# Nanobody variants against a bacterial PIN domain-containing protein

The target is a bacterial PIN domain-containing protein.

Target sequence: MNILLDTQMYLWYLAESKALTAERRKAIEKAHRVYVSAVSLWEAVIKISIGRLEADPRDLKDGIAASGFLELPMQVDHSITLSQLPLHHRDPFDRMLVAQAISERFELLTADTRLPPYSKLVRLL

Starting nanobody, numbered sequentially: QWQLVESGGGLVQAGGSLRLSCTASGFIVSNYISGWYRQTAGNEREWVAFIQRRGSTLYADSVKGRFTISRDNAKNTVYLQMNSLKPEDTAVYYCATLDRGRKLRFSWGQGTPVTVSS

Folding the sequences together gives this model.
Amino acid sequence: MNILLDTQMYLWYLAESKALTAERRKAIEKAHRVYVSAVSLWEAVIKISIGRLEADPRDLKDGIAASGFLELPMQVDHSITLSQLPLHHRDPFDRMLVAQAISERFELLTADTRLPPYSKLVRLL
Amino acid sequence: QWQLVESGGGLVQAGGSLRLSCTASGFIVSNYISGWYRQTAGNEREWVAFIQRRGSTLYADSVKGRFTISRDNAKNTVYLQMNSLKPEDTAVYYCATLDRGRKLRFSWGQGTPVTVSS
């Protein structure tokens, strides 16, 4: 199964955070392919600029490959899918990640309890 | 203090081989994602190979089948075996480890130059 990580899941994986539980790590390691979106890097860069994340953006980019993950670029079809999503919440990064997962038919791996109403492709762990 | 020291670079003819070494001190290298980058003049560093904490390896397309990354935990050392070298492989090679915790950034060695002559 191919999975898309939400931004927080990727950051936890890189940091070896205790928040990345054994169940979450196992799901990532069992996946056929694991993707990290350009949208997640955009969100992370914003967090760096406002002091909420201490990281180097170039190292976050290279960390995708270093972790054995693939980059997922943003495409026009992802935006079309986004236009069709209900407004369950207002976070534009989360909504785009959901749209990408639906468009690519990936499972979106998240800890965010607000996301499952969007799609059965959202996997809450 | 944390240090990475690269060695093994040099001049080699095209088609030849080199083995780069990266010895870590001040930390246990196998606890981190480690890898090799290279840099040519006027360009940004590019990753070449990574070895994950559990030992899985990844390679850039330009080096697959020619380069092998490995780790000797007893010596706290990461290696890059470079075979079938091409002039395009000429670069300064850097060892890197992904720093732990809230500082999500690589720590680097000093670099070891590799020149591949025609």

All structures and binding effects here are predictions that only experiments could confirm.

## Tryptophan in place of Phe106

Nanobody Phe106, in CDR3, rests against target Asp59 and hydrogen-bonds to it through its own backbone. With tryptophan, predicted binding is about the same, and the starting design remains the parent. The larger ring also reaches target Ala66, without evident benefit.

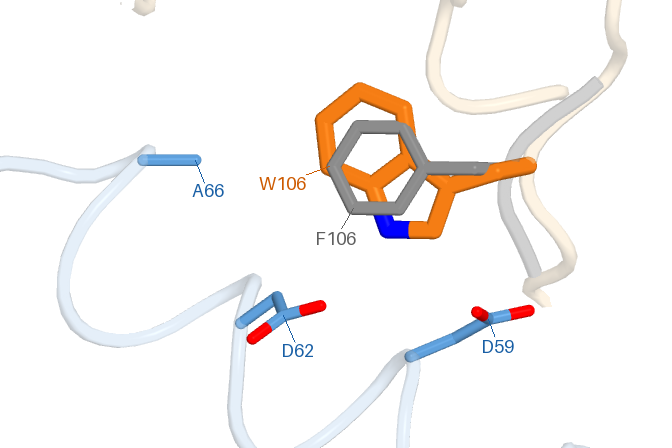
Tryptophan (orange) in place of Phe106 (gray), with target Asp59, Asp62 and Ala66 (blue). Throughout, dashed lines are the polar contacts of just the one model drawn; some don't hold up in repeat predictions, and the text doesn't count them.

## Isoleucine in place of Phe50

Phe50 in CDR2 covers target Ala65 and Ala66. The isoleucine variant is a poorer predicted binder and is set aside. It has no reliable modelled placement; these small helical residues may need a broad ring over them.

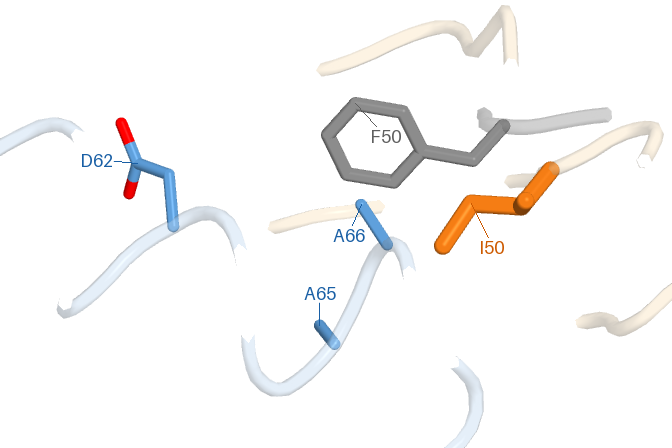
Isoleucine in place of Phe50, with target Asp62, Ala65 and Ala66.

## Serine in place of Gln52

Gln52 in CDR2 only grazes target Ala66, Ser67 and Gly68. Serine makes the nanobody less likely to bind, by the model, so glutamine stays. The variant's binding geometry is uncertain, and such light original contacts do not readily explain the loss.

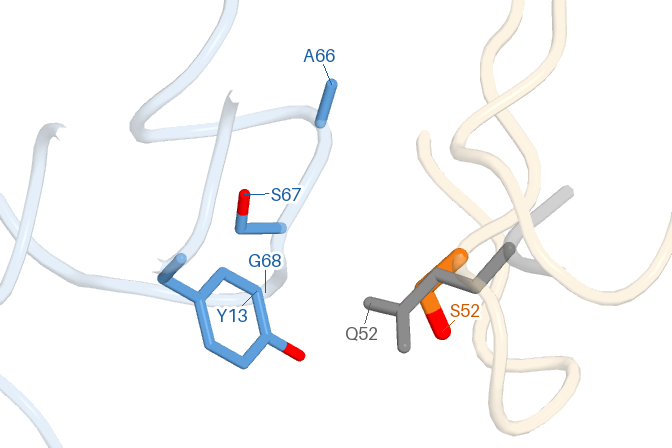
Serine in place of Gln52, with target Tyr13, Ala66, Ser67 and Gly68.

## Proline in place of Arg53

Arg53 in CDR2 forms a salt bridge with target Glu16. The swap to proline is predicted to be advantageous, and this variant becomes the parent. Proline makes no persistent target contact, so contacts do not explain the gain; it may favor a suitable loop shape.

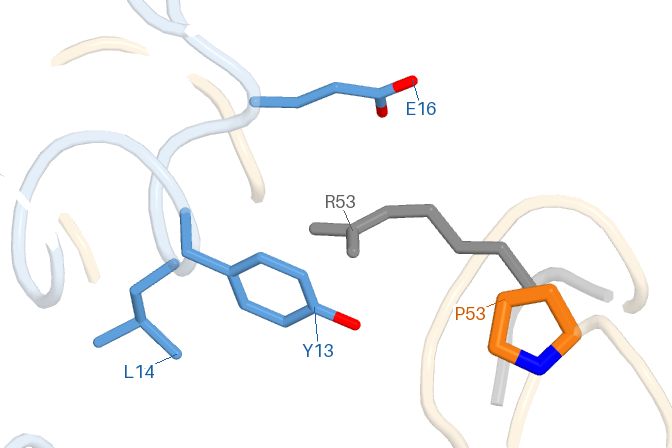
Proline in place of Arg53, with target Tyr13, Leu14 and Glu16.

## Glycine in place of Lys103

Lys103 in CDR3 lies against Glu54 in a target loop. The glycine variant is expected to be a stronger binder and is carried forward. Glycine hardly meets Glu54, but nanobody Trp47 now touches target Asp62, and nanobody Arg100 contacts target Ala15, hydrogen-bonding to its backbone. Removing the long side chain may let CDR3 settle more comfortably.

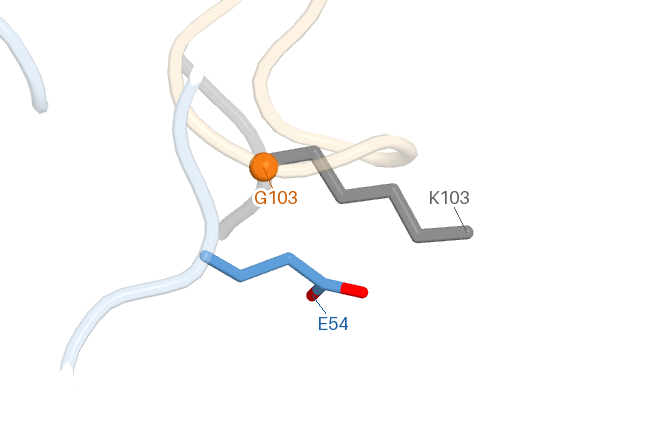
Glycine in place of Lys103, with target Glu54.

## Histidine in place of Gly103

The parent's Gly103 only brushes target Glu54. Histidine gives a poorer predicted binder and is not kept. It presses against Glu54 and hydrogen-bonds to it, but nanobody Arg100 and Leu104 lose their hydrogen bonds to the target backbone at Ala15 and Asp56, respectively. Bulk here appears to unsettle the surrounding loop.

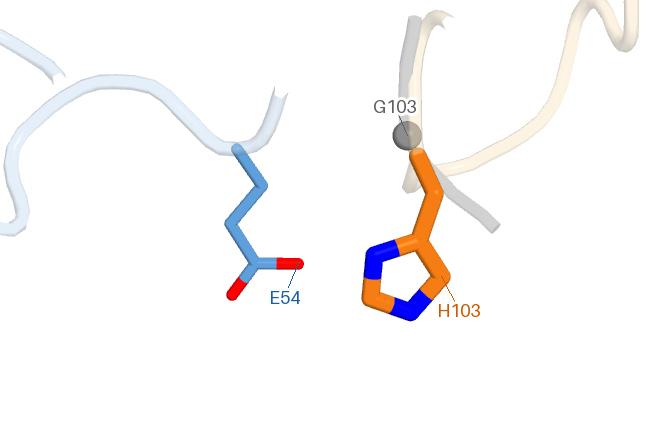
Histidine in place of Gly103, with target Glu54.

## Serine in place of Gly103

Serine adds a small polar side chain where Gly103 skims target Glu54. The swap is predicted to be tolerated, without gain, so glycine remains. Serine contacts Glu54, while nanobody Trp47 leaves target Asp62 and nanobody Arg100 loses its bond to target Ala15. Small residues seem to suit this position better than lysine or histidine.

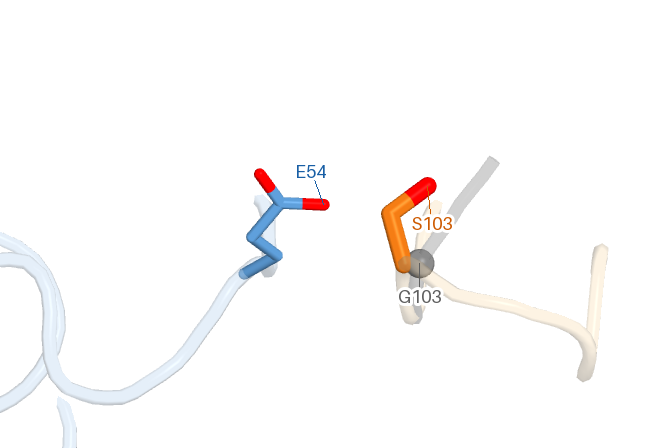
Serine in place of Gly103, with target Glu54.

## Tyrosine in place of Gln52

In the current parent, Gln52 touches target Ser67 and hydrogen-bonds to the target backbone at Ala66 and Ser67. With tyrosine, the nanobody is far less likely to bind, by the model, and the parent stands. No dependable complex emerges. Glutamine's flexible amide may reach backbone groups for which serine is too short and tyrosine too bulky.

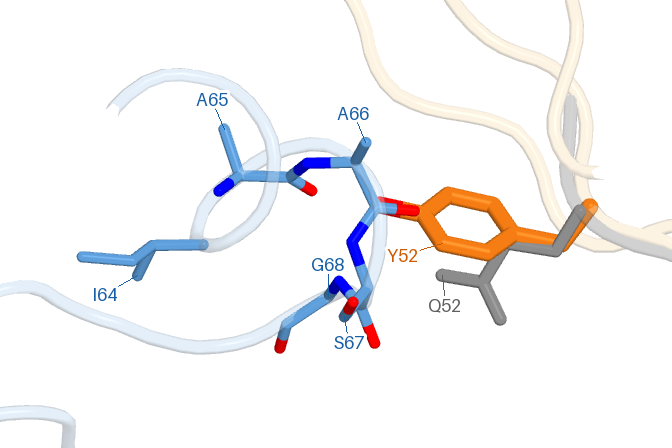
Tyrosine in place of Gln52, overlaid on the parent's pose, with target Ile64 through Gly68.

## Glycine in place of Leu104

Leu104 in CDR3 nestles among target Leu14, Ala15, Ala55 and Leu60, and its backbone hydrogen-bonds to that of target Glu54 and Asp56. Glycine is predicted to be severely damaging and is rejected. The variant cannot be placed with confidence, plausibly because it lacks a hydrophobic anchor.

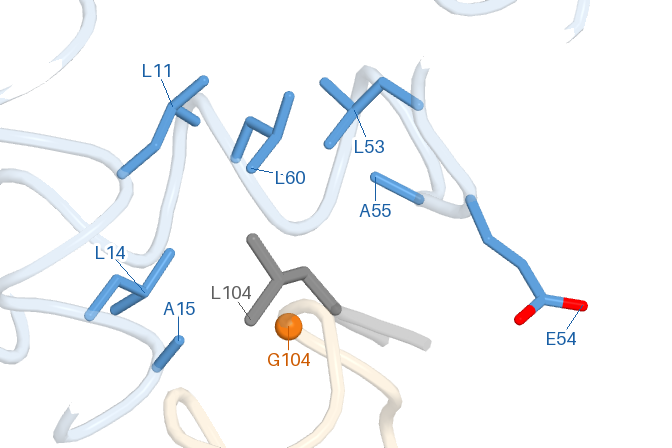
Glycine in place of Leu104, overlaid on the parent's pose, with target residues including Leu14, Ala15, Ala55 and Leu60.

## Threonine in place of Leu58

Leu58 in CDR2 leans on target Gly68. The threonine variant is expected to be a much stronger binder and becomes the parent. Threonine touches target Ala65 and hydrogen-bonds to its backbone, while nanobody Gln52 gains a hydrogen bond to target Tyr13. A short hydroxyl-bearing side chain probably suits the exposed backbone near this helix end better than leucine.

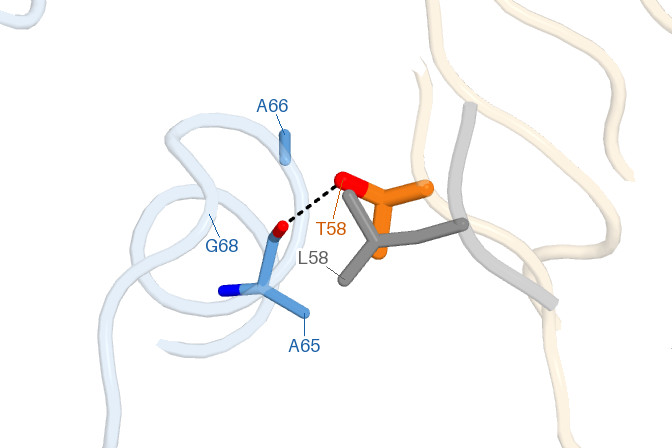
Threonine in place of Leu58, with target Ala65, Ala66 and Gly68.

## Valine in place of Leu98

Leu98 in CDR3 makes hydrophobic contact with target Leu14. Valine is expected to give a weaker binder, so leucine is retained. The shorter side chain scarcely reaches Leu14, and nanobody Trp47 loses contact with target Asp62, suggesting that length matters here.

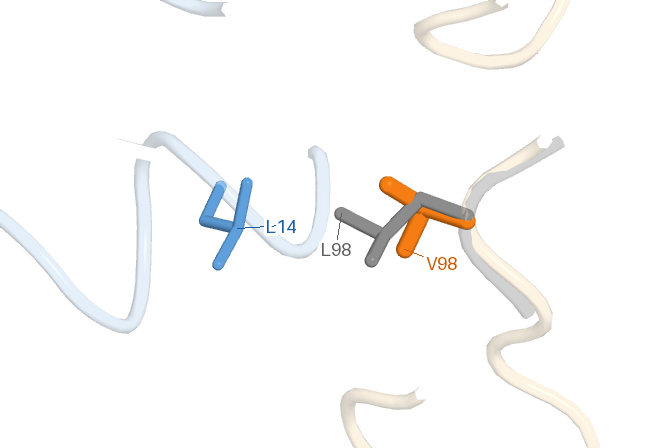
Valine in place of Leu98, with target Leu14.

## Lysine in place of Pro53

The parent's Pro53 makes only glancing contact with target Glu16. Lysine yields a comparable predicted binder, and proline stays. Lysine and nanobody Arg100 form salt bridges with Glu16, and nanobody Phe50 regains target Ala65, but nanobody Gln52 loses its hydrogen bonds to target Tyr13 and Ser67. These changes may cancel; as with arginine, a positive charge offers no predicted advantage over proline.

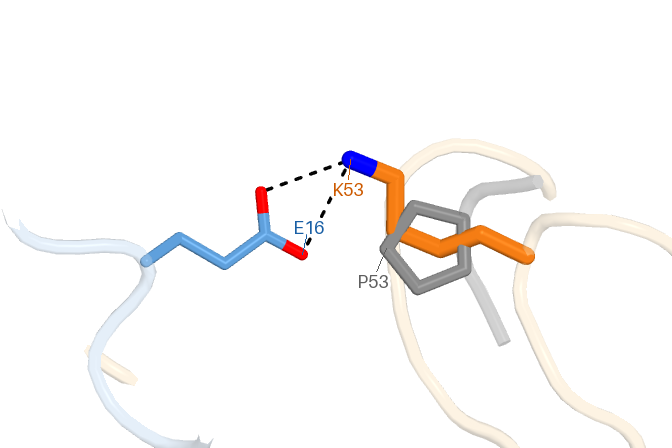
Lysine in place of Pro53, with target Glu16.

## Tryptophan in place of Phe106, in the Thr58 parent

Nanobody Phe106 still lies against target Asp59, bonding to it through its own backbone. Tryptophan now makes a far poorer predicted binder and is dropped. It hydrogen-bonds to Asp59 and reaches target Ala66, while nanobody Phe50 gains target Ala65 and nanobody Gln52 shifts its bond from target Ser67 to Ala66. However, nanobody Thr58 and Leu104 lose their bonds to the target backbone at Ala65 and Asp56. The larger ring, tolerated earlier, may disturb a fit that depends on the intervening swaps.

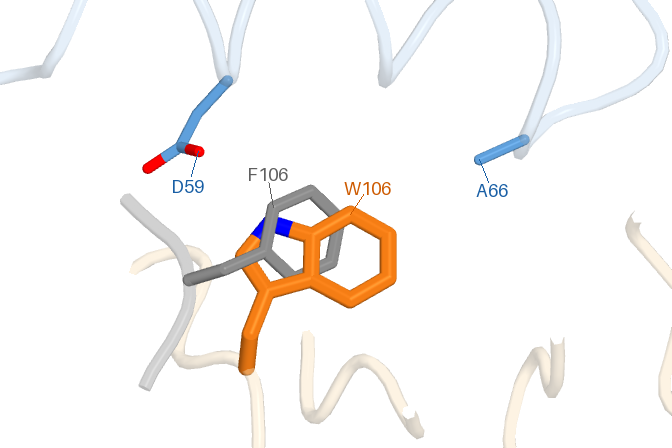
Tryptophan in place of Phe106, with target Asp59 and Ala66.

## Isoleucine in place of Phe50, in the Thr58 parent

Here nanobody Phe50 sits over target Ala66. Isoleucine is predicted to be highly damaging, and phenylalanine is kept. The binding geometry is again unresolved, consistent with a branched side chain substituting poorly for a flat ring.

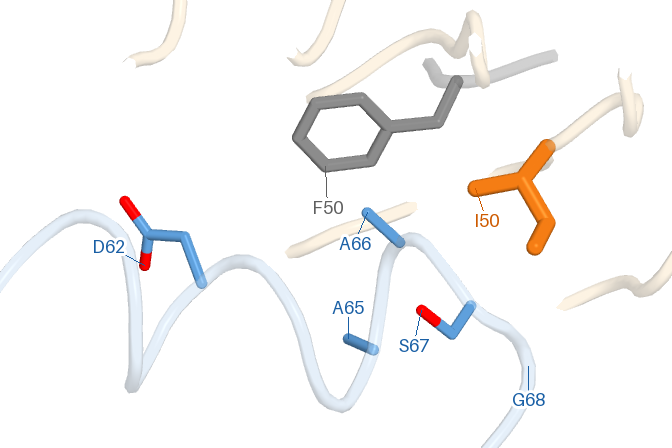
Isoleucine in place of Phe50, with target Asp62 and Ala65 through Gly68.

## Glutamine in place of Leu104

Nanobody Leu104 still occupies the patch formed by target Leu14, Ala15, Ala55 and Leu60. The glutamine variant is expected to be a much weaker binder and is discarded. Glutamine hydrogen-bonds to the backbone of target Leu11 but loses Leu14, Ala55 and the backbone bond to target Asp56. Like glycine, a polar amide apparently cannot replace leucine's hydrophobic packing.

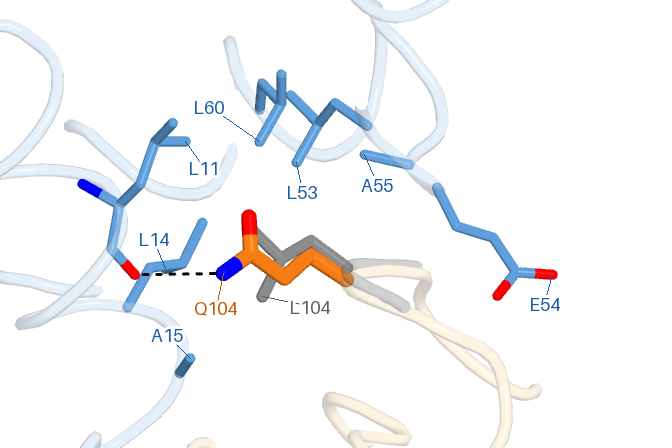
Glutamine in place of Leu104, with target residues including Leu11, Leu14, Ala15, Ala55 and Leu60.

## Pro53, Gly103 and Thr58 together

The best design carries these three swaps and is a far better predicted binder than the starting nanobody.

Final sequence: QWQLVESGGGLVQAGGSLRLSCTASGFIVSNYISGWYRQTAGNEREWVAFIQPRGSTTYADSVKGRFTISRDNAKNTVYLQMNSLKPEDTAVYYCATLDRGRGLRFSWGQGTPVTVSS

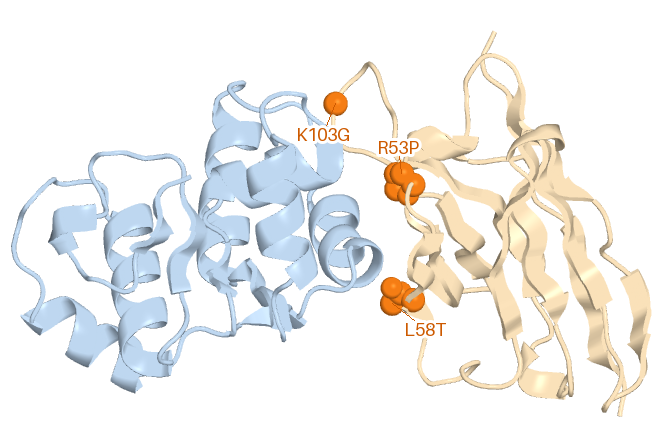
The final complex, with the target pale blue, the nanobody pale orange and side chains that differ from the start as orange spheres.

The predictions favor leucines at nanobody positions 98 and 104 against the hydrophobic surface around target Leu14, and phenylalanines at 50 and 106 along the target helix bearing Asp59 and Ala66. Framework Tyr37 and Trp47 also contact this helix but are untested. Near its end, the model prefers nanobody Gln52 and Thr58, whose polar side chains bond to the target backbone.

Nanobody position 103 fares best with glycine or serine, and 53 with proline or lysine. The predictions argue against shortening the leucines, making 104 polar, removing the ring at 50, resizing 52, or adding bulk at 103 or 106, where a new local contact can cost hydrogen bonds elsewhere.